The target is a bacterial histidine phosphatase family protein.

Target sequence: MHLIFVRHGDPDYVNDNVTEKGKKELELLAARTKDWNVDEVFVSPMGRADATARACLKNWNVKPQTVKWLREFDYRIKDDRGNDRIAWDWLPRDYFSEKKYADIKKWWSTKSMRSGNILRHYNEVCNGIDNILSCYDYSRVSPDMPVYNCFPHLTAEEAAVDTHLIPEQKDLDSKNIVFFCHLGVMFTILSHLTGISPVQLWQGFFVAPSSVTIVGAEERIPGEVAWRIQTMGDTSHLKAGGEKVSASGFYGSCLSY

Starting binder sequence: MTKEEEIEEVRQQAIMKLEHLERRLKELKAESDSDADKELLEEAYDARVENVLNDYKWRLEQI

A model of the two together, with the target as the first chain:
């Protein structure tokens, strides 16, 4: 099974839509994705993500579902100086000065994160993705264990081998689920699936507008799955169409080539 | 949403997950030609039920 995350096109935050540049990005994205085998589509309620989803949906025979918890993770905190900040948009010195931000069990327990009740908002996203995964027969082992149980993709004969391992390159569940969402919420979902602190993902990683991120289920032992990132922030459709990579949400430039 | 509405939502989600698991187990066993494969599916079902019940308890604790 694959989870495919698409960040919305170049944003017009005034109109909650995509810009004229974003419209060109969406044409190229729709052309790239036209022949994808897509089983389900989930969409953020925000207009810029909806516009991005509609561009791709023209080529697919799938009815989208709008889900509230896919909205941008733009909840506010008080930083160490008392300034009002978005939970993922604050200064590097502030987040690197606190070791708890590298700990999946403790990142939420700081005065700053508690000031915005960020754990409650984080858990809403985690519960939302786990509800979707349960529809595909994946269940999380525990809150602190980023391991999922599934129905085994091995026969009893294959499972009786001394290694009890699924062979490499075995074709597993071929389901492909697409999420049209935002930078912050995507990394919140990836934090839950990988067990990496959301602060480390929010601060250490960037994916450009219209980019594609692919996460695959890996079953090494029958009935046990870990989610691994296969591709992050891919913009190959922009290069193919001669469109520059947008730096929206990045305090610098993005390389286009 | 009230606390009572949140509790009821979590409860209904757990019920739907358990009902879905039971339907999926029946479907997968009906597609299997081997008693050993059916046994493997039953063991996976039991683990899934335990995970759903533990998740249900954990979600209630967050309310």

All structures and binding changes described here are computational predictions, not experimental observations.

## Mutant 1: Q13E/R48M

In the starting binder, our first template, Q13 on helix 1 only grazes target N131. Binder R48, on helix 2, hydrogen-bonds to the backbone of target D137 and rests against N149. Should Q13E/R48M be considered a downgrade?

No, it is predicted to be a large upgrade, and it becomes the template. E13 hydrogen-bonds to target N131, M48 lies against target S139, N149, C150 and F151, and binder L25 now meets F151 too. A flexible, nonpolar methionine may suit this loop better than a charged arginine, though this mutant cannot divide the credit between its changes.

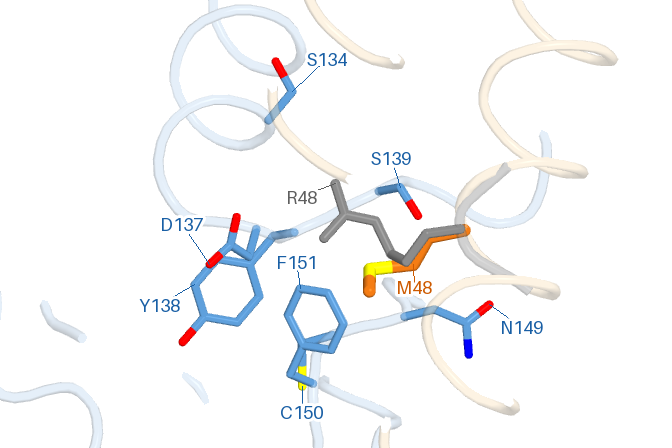
R48M, with the old side chain in gray, the new one in orange and target residues in blue, including D137, S139, N149, C150 and F151. These views use one predicted model apiece and draw its polar contacts as dashes; a bond that most other predictions lack is treated as absent in the text.

## Mutant 2: L25I/N51Q

Binder L25 touches target F151, while binder N51 hydrogen-bonds to target S139 and N149 and leans on R140. Does L25I/N51Q reduce the binder's hold on the target?

Yes, the predicted hold is reduced, so the template stays. I25 still touches target F151, and Q51 still bonds to target S139 and N149, but it leans on V141 and N149 instead of R140. The longer amide may fit less neatly, or the β-branched isoleucine may sit less comfortably in the helix.

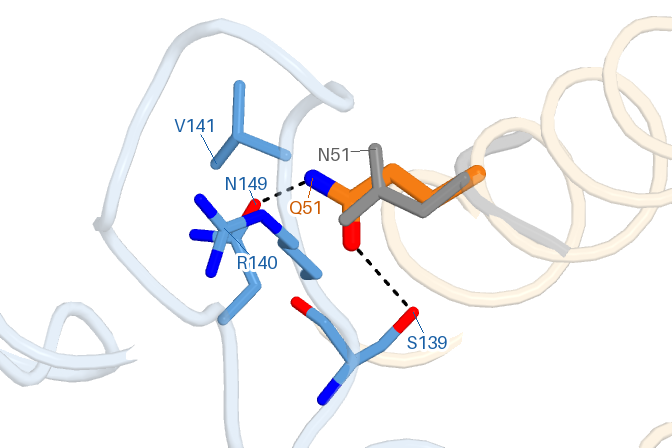
N51Q beside target S139, R140, V141 and N149.

## Mutant 3: H20R/A47K

Binder H20 lies against target C135 and hydrogen-bonds to its backbone and to D137. Binder A47 scarcely reaches target N149. Is H20R/A47K favorable for binding?

Yes, it is computed to be favorable, and both changes enter the template. R20 keeps the contacts with target C135 and forms a salt bridge with D137, while K47 settles against target N149. Lysine's longer reach or the new charge pair could contribute, but neither is tested alone.

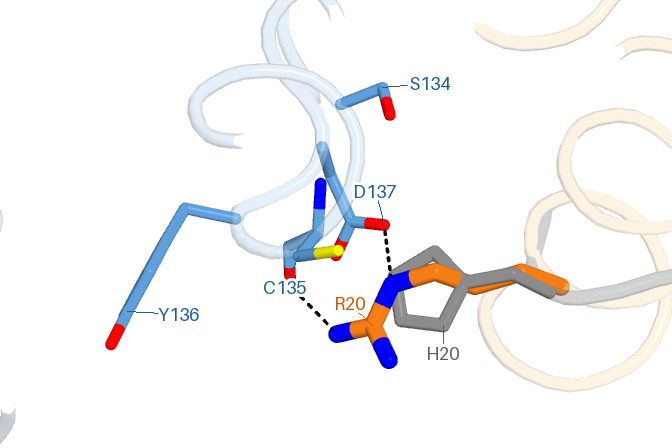
H20R beside target S134, C135, Y136 and D137.

## Mutant 4: L25Y/L41Y

Binder L25 and L41, on different helices, both touch target F151. Does L25Y/L41Y raise, lower or preserve binding?

It roughly preserves predicted binding, and the template keeps its leucines. Y25 stays on target F151, while Y41 shifts to P152. This nonpolar patch seems to accommodate larger rings without rewarding them.

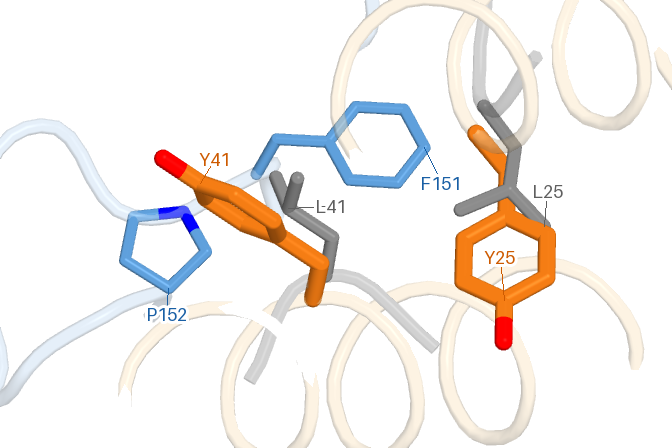
L25Y and L41Y beside target F151 and P152.

## Mutant 5: E13P/L40F

Binder E13 hydrogen-bonds to target N131, and binder L40 contacts target A156. Is it true that E13P/L40F leaves binding unaffected?

No, predicted binding drops sharply, and the mutant is set aside. F40 spreads over target P152, T155, A156, A159 and P222, but P13 makes no lasting contact. Binder K47 and W58 lose touch with target N149 and P143, respectively, and binder R59 trades its packing against target N127 for a new hydrogen bond to it. Proline lacks the backbone NH that a helix needs, so distortion of helix 1 is a likely cause, although F40 may share the blame.

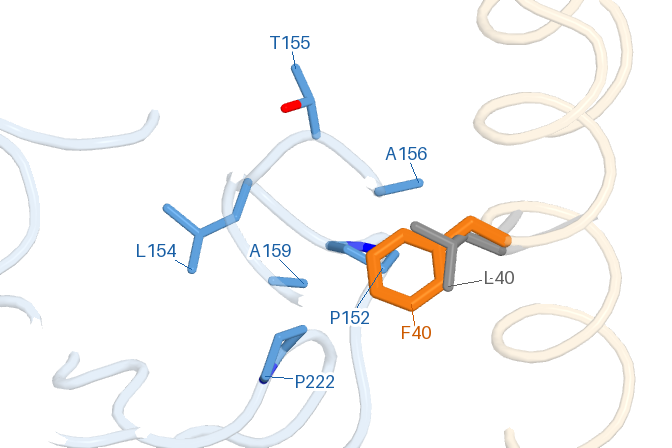
L40F among target P152, T155, A156, A159 and P222.

## Mutant 6: L41F/M48Y

Binder L41 touches target F151, and binder M48 fits against target S139, N149, C150 and F151. Is L41F/M48Y a step down from the template?

Yes, it is modelled as a large step down, and neither change is kept. F41 still touches target F151, but Y48 lies against target D137, Y138 and S139. Along helix 2, binder L40, A44 and K47 lose their respective contacts with target A156, P152 and N149. The rigid tyrosine probably cannot occupy methionine's place and may displace the helix.

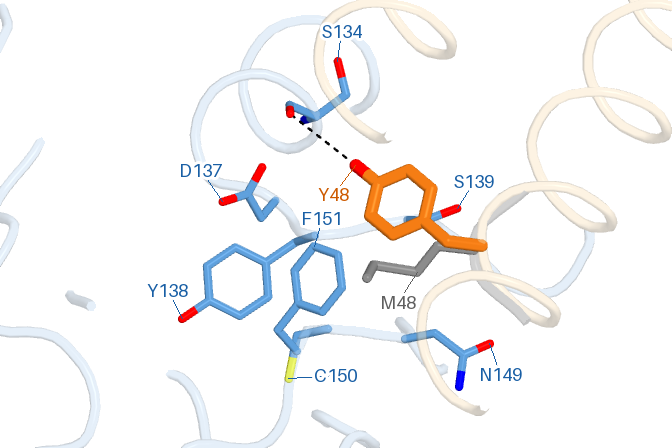
M48Y with target D137, Y138, S139, N149, C150 and F151.

## Mutant 7: K17D/D37S

Binder K17 hydrogen-bonds to target N131 and touches S134. Binder D37 rests on target T155 and bonds to the backbone of A156. Does K17D/D37S loosen the binder's grip?

Yes, the grip is expected to loosen, so the template stands. S37 keeps the backbone bond but leaves target T155, and D17 merely brushes target S134. Binder R20 moves its backbone bond from target C135 to S134, and binder R24 loses its salt bridge to target D137, which binder L21 now touches. A short, negative side chain at position 17 may both fall short of target N131 and disturb the charge pairing nearby.

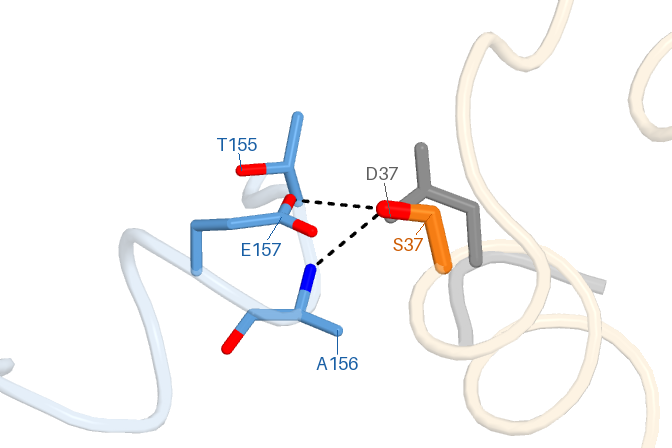
D37S beside target T155, A156 and E157.

## Mutant 8: R20M/M48L

Binder R20 touches target C135, bonds to its backbone and pairs with D137. Binder M48 spans target S139 and N149 through F151. Does R20M/M48L favor binding?

No, the prediction is unfavorable, and the template is retained. M20 touches target C135 without any polar bonds, and L48 no longer reaches target S139. Binder K47 leaves target N149, although binder L40 gains target P152. The cost plausibly comes from losing a hydrogen-bond donor at position 20, from leucine's shorter, branched shape, or from both.

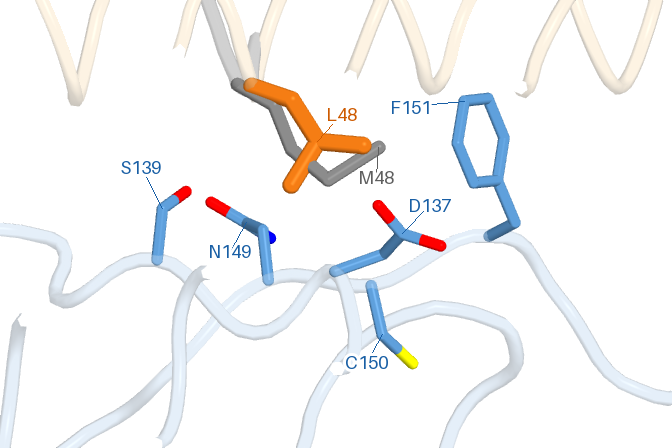
M48L with target D137, S139, N149, C150 and F151.

## Mutant 9: D37N/L41H

Binder D37 contacts target T155 and the backbone of A156, while binder L41 sits against target F151. Is binding raised, lowered or preserved by D37N/L41H?

It is essentially preserved in the prediction, and the template does not change. N37 reproduces aspartate's contacts, whereas H41 only skims target F151 and P152. This suggests that position 37 needs no negative charge and that close packing at position 41 is dispensable.

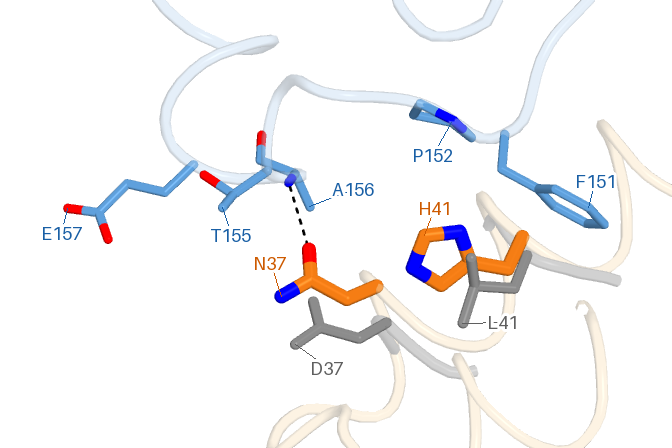
D37N and L41H with target F151, P152, T155 and A156.

## Mutant 10: W58F/R59H

Binder W58 rests on target P143. Binder R59 lies along target N127 and hydrogen-bonds to its backbone and to N131. Would binding be unaffected by W58F/R59H?

No, binding is predicted to drop, and the changes are discarded. F58 still meets target P143, and H59 touches and bonds to target N127 but no longer bonds to N131. Histidine may be too short to link these asparagines on successive turns of the target helix, though the smaller ring at position 58 could also matter.

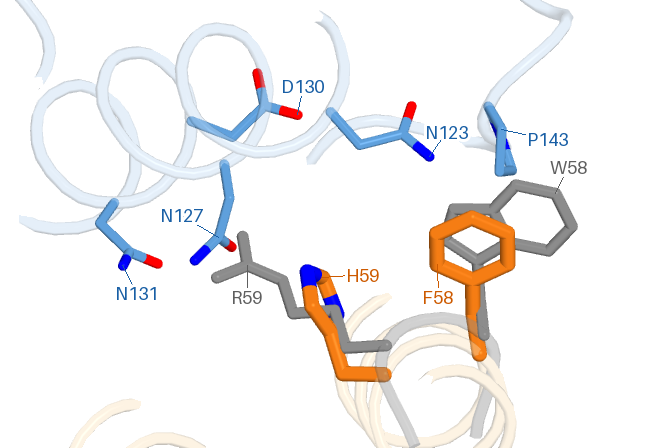
W58F and R59H with target N123, N127, N131 and P143.

## Mutant 11: M48N/R59T

Binder M48 covers target S139, N149, C150 and F151, and binder R59 links target N127 and N131. Does M48N/R59T count as a downgrade?

Yes, the computed downgrade is large, and the template stays. N48 bonds to target S139 and touches N149 but gives up C150 and F151, while T59 has no stable partner on the target. These shorter side chains probably weaken separate parts of the interface at once, and the new hydrogen bond does not appear to compensate.

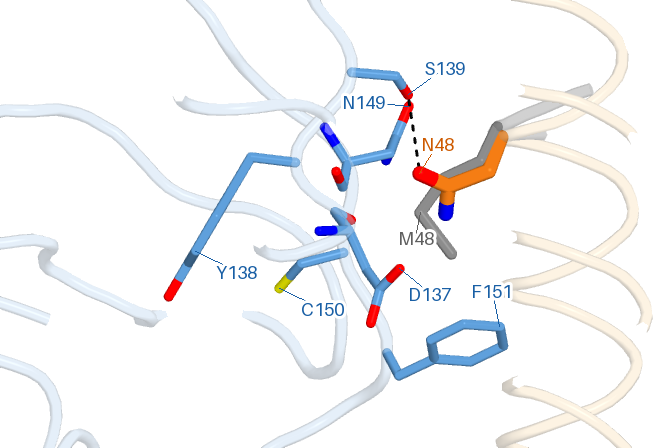
M48N with target S139, N149, C150 and F151.

## Mutant 12: L40F/N51Q

Binder L40 touches target A156. Binder N51 leans on target R140 and hydrogen-bonds to N149 and to the side chain and backbone of S139. Does L40F/N51Q weaken the hold on the target?

Yes, the modelled hold is weaker, so neither change is carried forward. F40 again contacts target P152, T155, A156, A159 and P222. Q51 touches target S139 through V141 and N149 but bonds only to N149, which binder K47 no longer meets. Together with mutant 2, this hints that asparagine's length suits position 51. The broader contact of F40 is no guarantee of a gain.

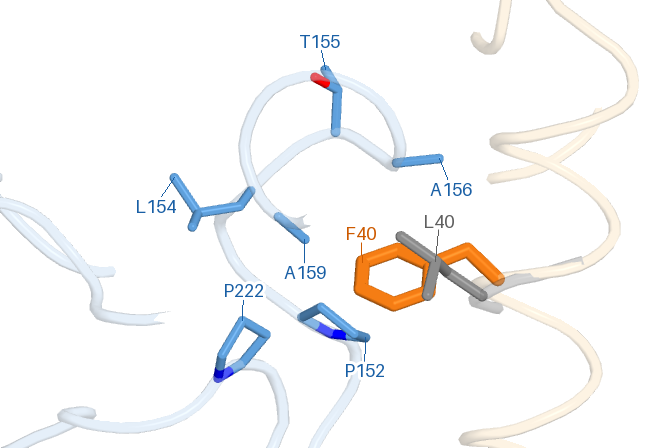
L40F beside target P152, L154, T155, A156, A159 and P222.

## Mutant 13: R24M/R59P

Binder R24 lies against target F151 and D137, forming a salt bridge with the latter. Binder R59 bonds to target N127 and N131. Is R24M/R59P a favorable pair of changes?

No, it is predicted to be strongly unfavorable, and the template is kept. M24 retains only target F151, and P59 makes no persistent contact. Binder E13 also loses its bond to target N131, and binder W58 leaves target P143. Proline probably disrupts the end of helix 2 as well as removing arginine's bonds, and the missing salt bridge may add to the cost.

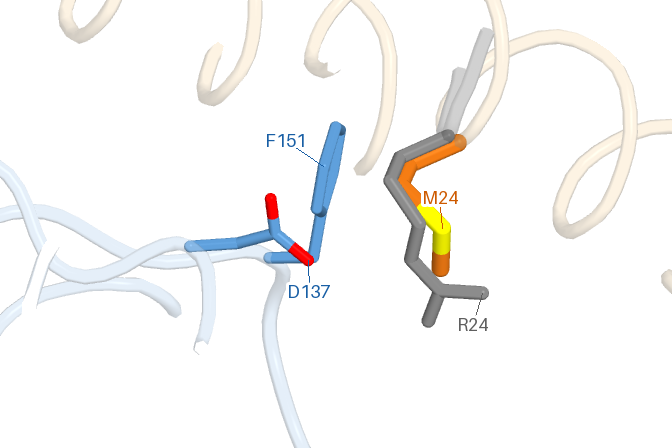
R24M beside target D137 and F151.

## Mutant 14: E13Q/R20H

Binder E13 bonds to target N131, while binder R20 touches target C135, bonds to its backbone and forms a salt bridge with D137. Does E13Q/R20H, which restores the starting residues, raise, lower or preserve binding?

It leaves predicted binding about the same, so the template keeps E13 and R20. Q13 only grazes target N131, H20 hydrogen-bonds to target D137 and the C135 backbone, and binder Q62 gains contact with target N123. This mutant differs from the start only by A47K/R48M, suggesting that those changes account for most of the earlier gains.

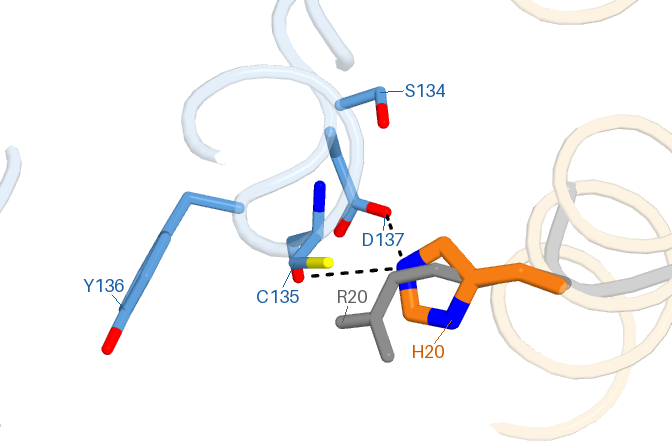
R20H with target S134, C135, Y136 and D137.

## Mutant 15: R20N/R59T

Binder R20 engages target C135 and D137, and binder R59 engages target N127 and N131. Is it true that R20N/R59T makes no difference to binding?

No, binding is expected to fall steeply, and the changes are not adopted. N20 bonds to target D137 but loses C135, and T59 again finds no steady partner, though binder L40 picks up target P152. Both mutants containing R59T fare much worse, which points to the loss of R59 without isolating it.

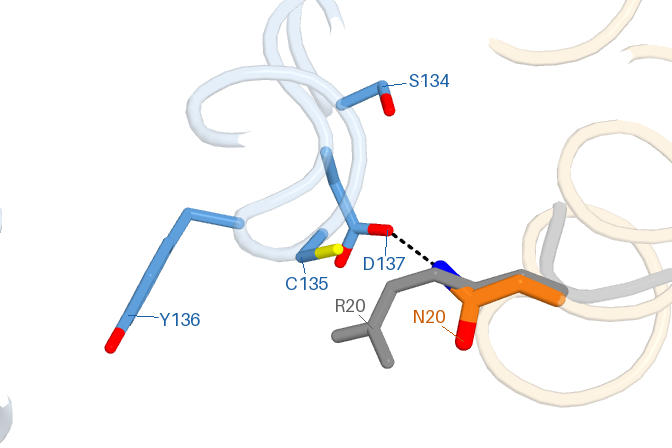
R20N with target S134, C135, Y136 and D137.

## What the target wants

The best design is mutant 3, which carries Q13E/H20R/A47K/R48M. It is predicted to bind far better than the start, and its interface is modelled with confidence.

Final binder sequence: MTKEEEIEEVRQEAIMKLERLERRLKELKAESDSDADKELLEEAYDKMVENVLNDYKWRLEQI

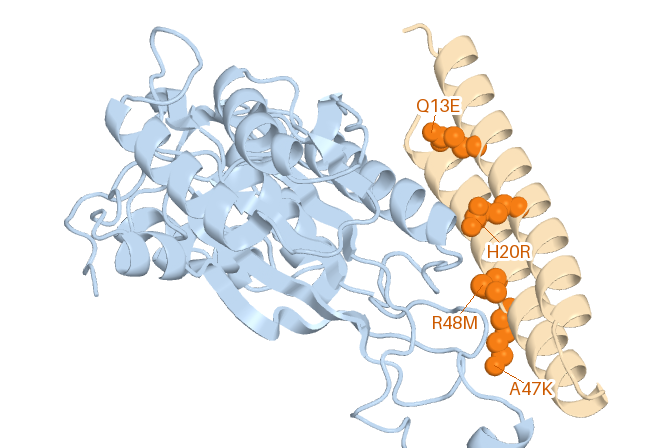
The final complex, with the target in pale blue, the binder in pale orange and the side chains that differ from the start as orange spheres.

The predictions favor a largely nonpolar cradle for target F151, formed by binder L21, L25, L28, L41, A44, Y45 and M48. At position 48, flexible methionine reaches from target S139 to F151, and mutants with tyrosine, leucine or asparagine there all fare worse. Beside it, the favored residues are a long lysine at 47, against target N149, and asparagine at 51, bonding to target S139 and N149.

On the polar side, the predictions favor arginine at binder position 59 to span target N127 and N131, with binder W58 against target P143. They also favor keeping binder K17 for target N131 and binder R24 for target D137. Position 20 appears to need a side chain that bonds to both target D137 and the C135 backbone, as arginine and histidine do. Positions 13, 25, 37 and 41 allow some variety.

Since every mutant pairs its changes, these preferences are inferences. They argue against proline in either helix, short side chains at 59, aspartate at 17, a bulky ring at 48, and enlarging positions 40 and 51 merely to touch more of the target.